Substitutions in a minibinder against a DUF6891 domain-containing protein

The target was a DUF6891 domain-containing protein from the Erythrobacter/Porphyrobacter group, or possibly one domain of it: MEDDFDALAYYRETVSVMIAGGFFNEDDLETYIADMAFDPEGAPHANAVRDHARAAMETKRKAEAGWPAVTDWDRLARAFDALEAGGILALHNAGMSTSDAHGDAWDLINRDPKGAWRGFAFYHGQDVERAVAGDSLFIGFDAVVEGAEAKRAIGAAIVAALTAEGFAPNWNGDPETRLDVPGITWQKRTDWVRPSGPPAAVGNGLWRRLLG

The starting binder had 73 residues: MTFDDIYERLRERFSSRFDDEDQPILERILDRFIARLKERGFDPDEFEDNLDDLFALFKLFRELLWRIFRFRR

Modelled complex:
Amino acid sequence: MEDDFDALAYYRETVSVMIAGGFFNEDDLETYIADMAFDPEGAPHANAVRDHARAAMETKRKAEAGWPAVTDWDRLARAFDALEAGGILALHNAGMSTSDAHGDAWDLINRDPKGAWRGFAFYHGQDVERAVAGDSLFIGFDAVVEGAEAKRAIGAAIVAALTAEGFAPNWNGDPETRLDVPGITWQKRTDWVRPSGPPAAVGNGLWRRLLG
Amino acid sequence: MTFDDIYERLRERFSSRFDDEDQPILERILDRFIARLKERGFDPDEFEDNLDDLFALFKLFRELLWRIFRFRR
């Protein structure tokens, strides 16, 4: 098969992965589907993708009731909370790339100079996509202070926090290499009832106005 | 402030997050964001004293739309 783009298959899989990731509710998915019209190859498929997304959300909602009370994602969140208690800013689903996540982290650090952050840890949206597919979750990091020693300390703290929660992270000790968590069962419950819109950082009114 | 001003401020703020060959993706997302602001009746002057809100709003919107344009160069 030559370079034929199967838009229907792409968009159906993409919304399935977004739903499985647990960071997007129905209003977020509707926003995504409405803006598919700006891709001429996607626009004809909006209704089919919407039907697929609605069915997938119903399936996900039912599955969540059968999950353990404490999932692997909950343990990951506990590890991230421990990192923040230790002065390491810890970001879930931060942007869509490493460069994007670094920008998000530094935006937050620069707005909170009294927070005394010594570094940050993150995984971004593409990392979530791979983890949903059954691959390792990759975690990036950096230190606020320049230098390999400071970066290595941040990586070691992440390994310790994940290990304390029962994970077996892989990291070669190189401050320029991301670490990964193999074997994570991605079970993050979606906030199905939250008001449409982002967290309070943006202001609920602005986000609702943008979305409709 | 104008919608062109909003476009340029967002482009300046976020361009470093995209490699050179991905800059067209940022431009498509910006075009859609500006169109959405217009569709929803925003006055650009609402952001004159609230640039941080503008940046946060765009950041979240962009995360959704990146998934539309990432394979289309």

The target site combined acidic residues, including Asp35, Asp100, Asp104 and Glu129, with nonpolar surfaces around Phe24, Tyr32, Trp207 and Leu210. The binder met it mainly through helix 4, with additions from its other helices. All structures and binding effects here were computed, not observed experimentally.

1. Binder Glu46 to Met in helix 3, with Arg67 to Glu in helix 4, was predicted to bind far worse. Glu46 had paired with target Arg209, while Arg67 had lain among nonpolar side chains and formed a salt bridge with target Glu129. Charge reversal there was a plausible cause, but the variant could not be placed reliably. The starting design remained the running best.

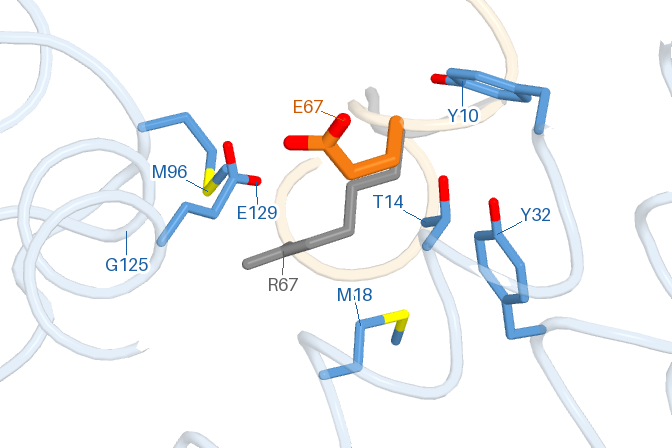
Arg67 to Glu, with the old side chain gray, the new one orange, and target residues including Tyr32, Met96 and Glu129 blue. Here and below, any dashes link polar atoms that lie close in one sampled model; the text goes by what most predictions agree on, which may be fewer bonds.

2. Leu60 to Asp and Arg62 to Lys, both in helix 4, increased predicted affinity and were carried forward. Asp60 still touched target Pro198 and Trp207, and Lys62 kept the salt bridge to target Asp100. Binder Asp19 gained a hydrogen bond to target Ser99, but the contacts singled out neither substitution.

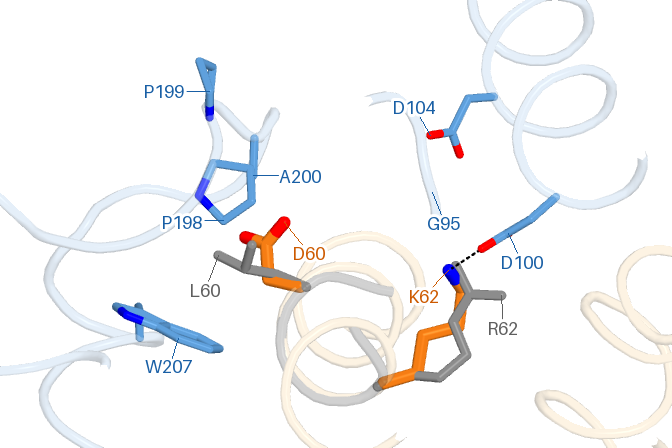
Leu60 to Asp and Arg62 to Lys, with target Asp100, Pro198 and Trp207.

3. Asp19 to Leu in a loop, with Lys62 to Val, was computed to be strongly unfavorable. Neither nonpolar side chain held a lasting contact, so the polar links to target Ser99 and Asp100 disappeared together.

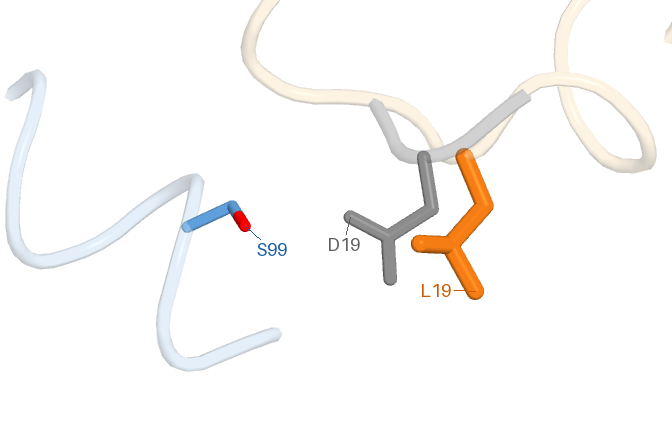
Asp19 to Leu, with target Ser99.

4. With Arg17 to Ile in helix 1 and Leu64 to Gln in helix 4, predicted affinity decreased sharply. Ile17 lost the salt bridges to target Asp100, Asp104 and Asp107. Leu64 had rested against target Phe24, Thr31 and Trp207, whereas polar Gln only grazed the surface. The binder also shifted, and either loss could have been responsible.

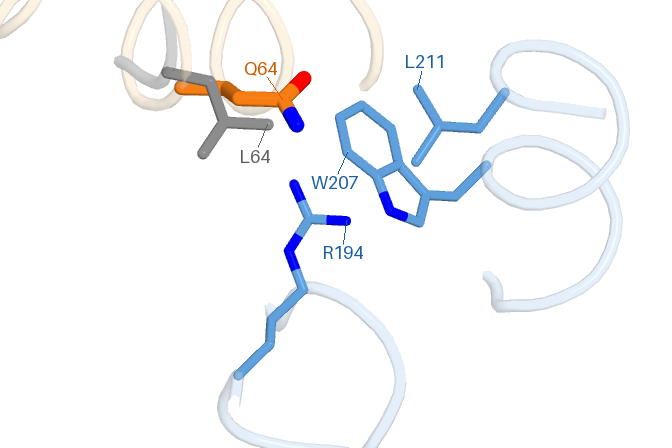
Leu64 to Gln, with target Trp207 and Leu211 and the old binder overlaid on the new pose.

5. Lys62 to Asn alone was predicted to impair binding. The shorter, neutral side chain hardly reached target Asp100, which suggested that the lost salt bridge had been useful.

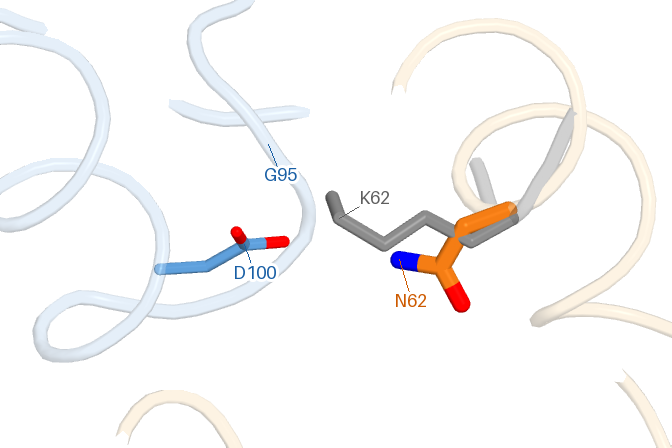
Lys62 to Asn, with target Gly95 and Asp100.

6. Phe42 to Trp, in a loop, left predicted affinity about the same and was not kept. The larger ring still lay against target Arg209 and Leu210 but lost Leu206, so extra bulk apparently offered little.

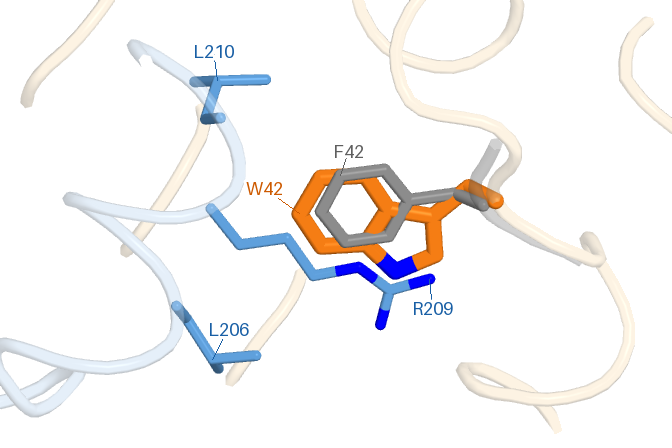
Phe42 to Trp, with target Leu206, Arg209 and Leu210 and the old binder overlaid on the new pose.

7. Leu65 to Tyr and Arg67 to Pro, in helix 4, were computed to be unfavorable. Tyr65 added a hydrogen bond to target Asp35, but Pro67 gave up target Met18, Phe24, Met96 and Glu129. Those losses, perhaps with proline's strain on a helix, probably outweighed the new bond.

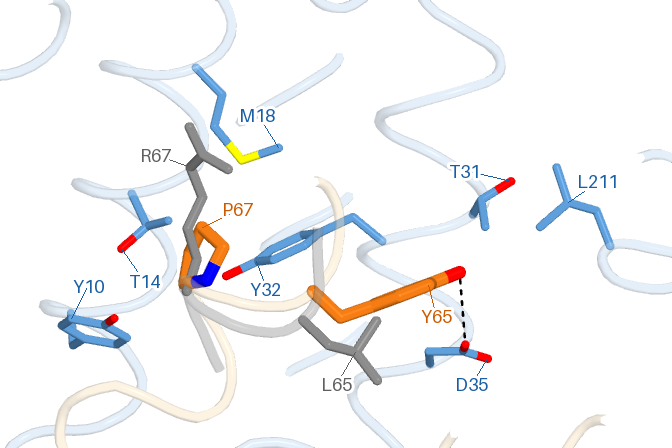
Leu65 to Tyr and Arg67 to Pro, with target Thr14, Thr31, Tyr32 and Asp35.

8. Arg32 to Met in helix 2, with Arg67 to Leu, greatly decreased predicted affinity. Both new side chains retained some packing, but their respective salt bridges to target Asp35 and Glu129 vanished. Nonpolar contact alone seemed a poor replacement.

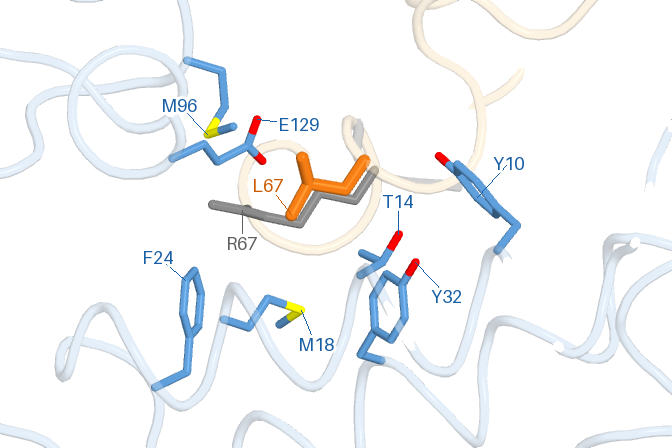
Arg67 to Leu, with target Met18, Tyr32, Met96 and Glu129.

9. A variant with Arg17 to Lys and, late in helix 4, Arg72 to Phe was predicted to bind worse. Lys17 remained positive yet touched only target Gly103, perhaps because one amine cannot span several carboxylates as arginine's broad guanidinium can. Phe72 stayed against target Asp39 without the former salt bridge.

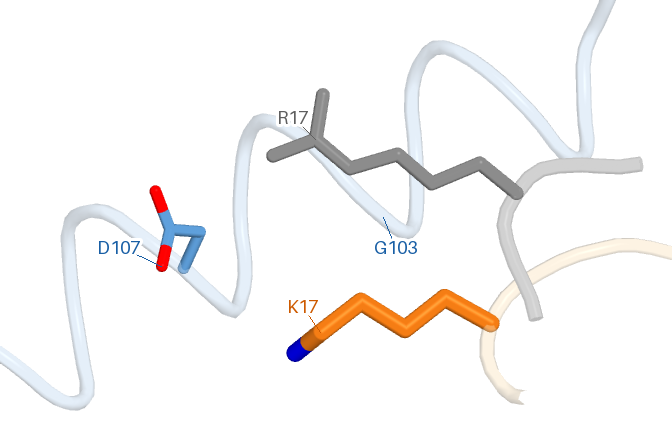
Arg17 to Lys, with target Gly103 and Asp107 and the old binder overlaid on the new pose.

10. Phe61 to Tyr and Glu63 to Asp, in helix 4, were predicted to improve binding and entered the running best. Tyr61 preserved the contact with target Leu210 and added a hydrogen bond to target Asp35. Asp63 lost a hydrogen bond to the backbone of target Gly95 and remained near like charges. The new hydroxyl was a plausible contributor, though this step did not isolate it.

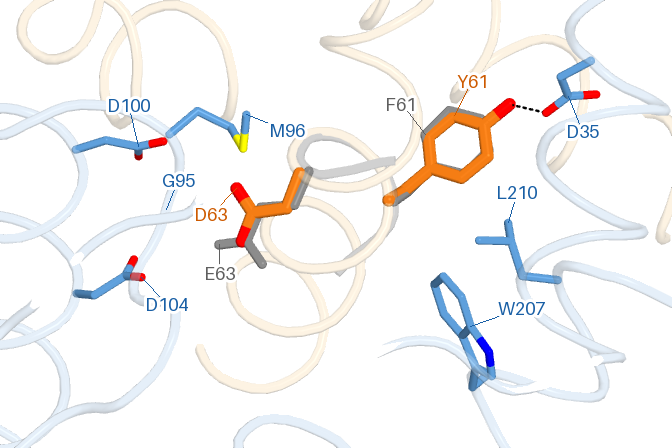
Phe61 to Tyr and Glu63 to Asp, with target Asp35, Gly95, Asp100 and Leu210.

11. Arg67 to Val alone was computed to be highly unfavorable. No dependable bound arrangement emerged. Short, uncharged valine presumably could neither fill the space among target Met18, Phe24 and Met96 nor pair with Glu129.

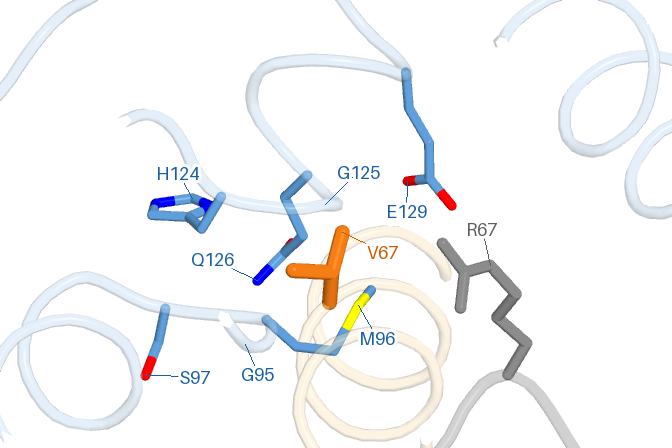
Arg67 to Val, superimposed on the earlier pose, with target Met96, Gln126 and Glu129.

12. Predicted affinity decreased with Trp66 to Arg in helix 4. Arginine kept contact with target Met96 and paired with Asp100, but left Gln126. Neighboring binder Arg67 also lost its bridge to target Glu129, so the new ion pair may have cost a more valuable one.

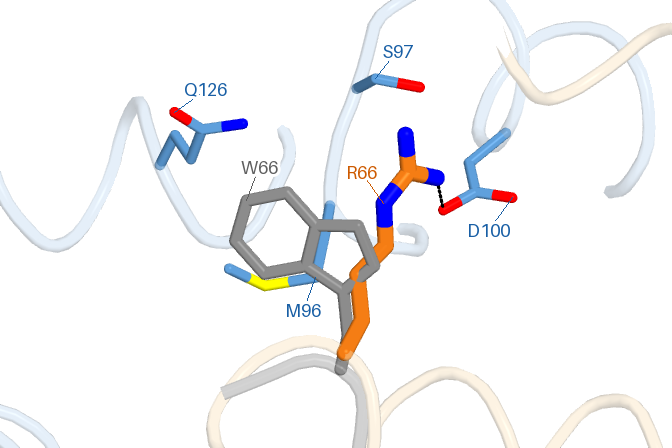
Trp66 to Arg, with target Met96, Asp100 and Gln126.

13. Ile68 to Val, in helix 4, was computed to be roughly neutral and was not retained. The smaller side chain stayed on target Tyr32 and exchanged Asp35 for Met36, apparently an even trade.

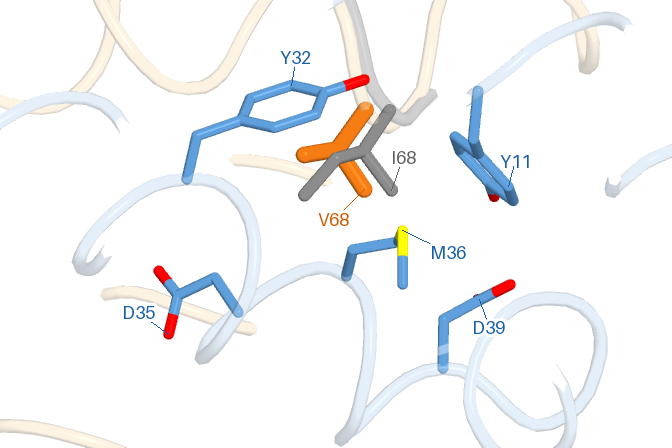
Ile68 to Val, with target Tyr32, Asp35 and Met36.

14. Together, Arg17 to Lys and Arg67 to Val were predicted to impair binding severely. The arginines had engaged the target's Asp100 cluster and Glu129, respectively. As with Val67 alone, the modelled complex was too uncertain to reveal new contacts.

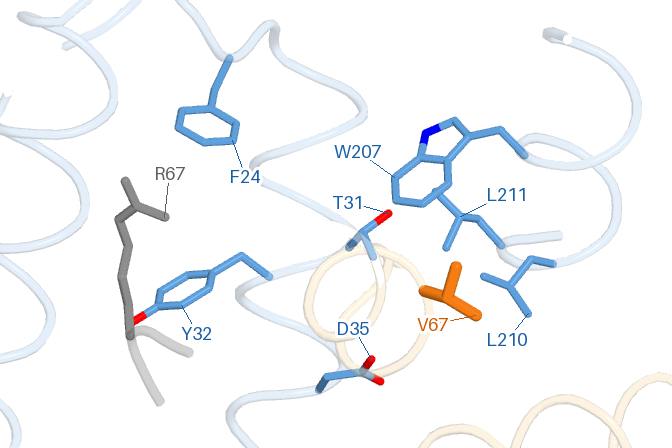
Arg67 to Val, superimposed on the earlier pose, with target Phe24, Tyr32 and Trp207.

15. Arg32 to Gln with Arg67 to Lys made little difference to predicted affinity, and the running best stood. Gln32 replaced its salt bridge to target Asp35 with a hydrogen bond to that residue's backbone. Lys67 preserved most of the packing and the bridge to target Glu129, suggesting that length and positive charge were what this position required.

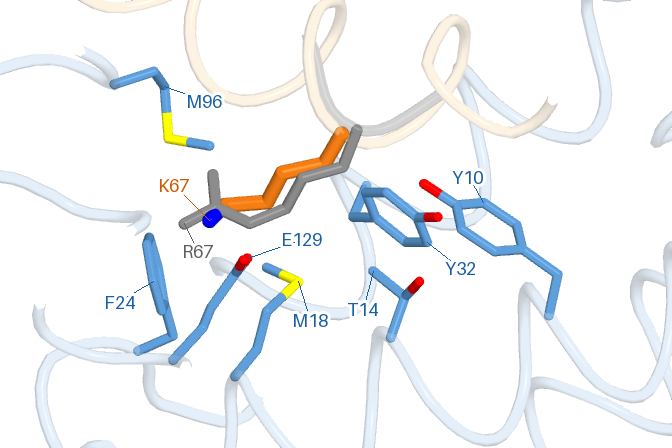
Arg67 to Lys, with target Met18, Phe24, Met96 and Glu129.

16. Ser16 to Ala in helix 1, with Lys59 to Tyr in helix 4, was predicted to bind worse. Position 16 only brushed target Ser99 in either form. Tyr59 offered target Asp104 a hydrogen bond in place of a salt bridge, possibly a poorer match for this acidic patch.

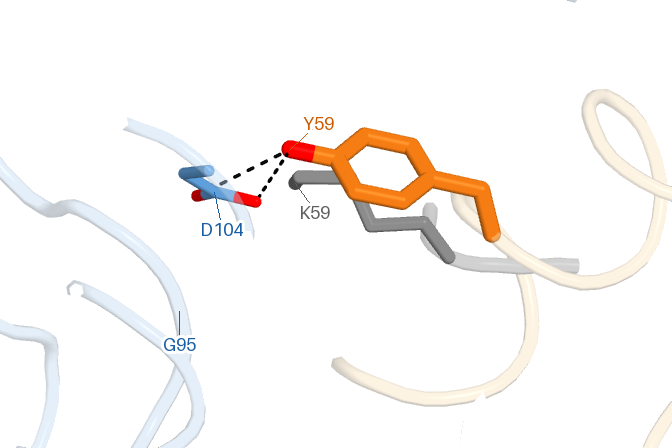
Lys59 to Tyr, with target Gly95 and Asp104.

17. After Arg70 to Phe and Arg72 to His, late in helix 4, predicted affinity was essentially unchanged, and neither was kept. Salt bridges to target Glu129, Asp39 and Glu41 were lost. New contacts may have compensated, as Phe70 met target Gln126 and binder Arg28 paired with target Asp39.

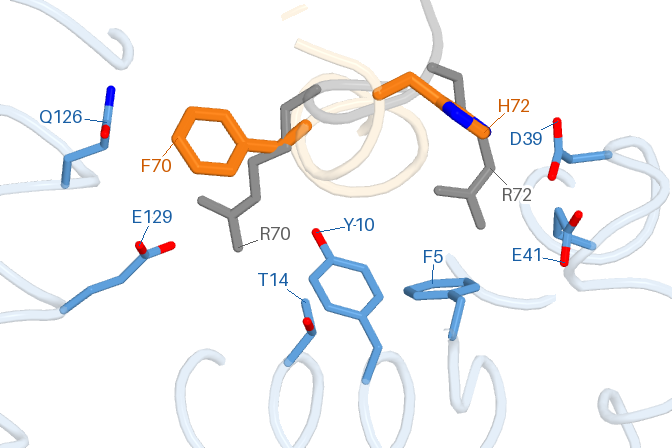
Arg70 to Phe and Arg72 to His, with target Asp39, Glu41, Gln126 and Glu129.

18. Ile68 to Leu was computed to be favorable and joined the running best. Leucine kept target Tyr32 and Asp35 while also reaching Tyr11 and Met36. With the same volume branching farther from the backbone, it probably fitted this surface more fully.

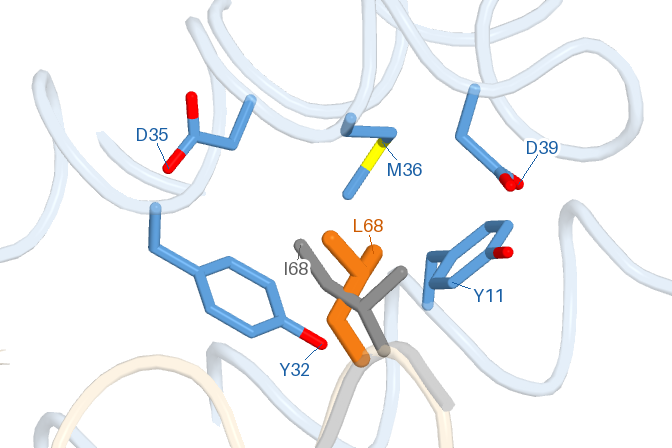
Ile68 to Leu, with target Tyr11, Tyr32, Asp35 and Met36.

The best design overall carried Leu60 to Asp, Phe61 to Tyr, Arg62 to Lys, Glu63 to Asp and Ile68 to Leu. It was predicted to bind far better than the start, with a confidently modelled interface: MTFDDIYERLRERFSSRFDDEDQPILERILDRFIARLKERGFDPDEFEDNLDDLFALFKDYKDLLWRLFRFRR

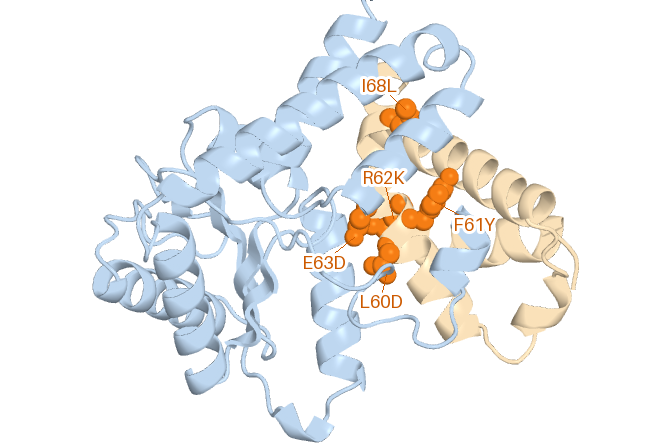
The final complex, with the target pale blue, the binder pale orange and the substituted side chains as orange spheres.

The predictions favored a long, positive side chain at binder position 67, able to lie along target Met18, Phe24 and Met96 and end at Glu129. They also favored Arg17, Lys59 and Lys62 facing the target's patch of Asp100, Asp104 and Asp107, although only position 62 was tested alone.

For packing, they preferred Leu at binder position 68 to Ile or Val, and Trp at 66 to Arg. Paired substitutions gave more tentative support to nonpolar Leu64 and to Tyr61 linking target Leu210 and Asp35. Binder positions 42, 70 and 72 appeared more tolerant. The changes to avoid, by these predictions, were acidic or uncharged residues at 67 and the loss of salt bridges to the acidic patch.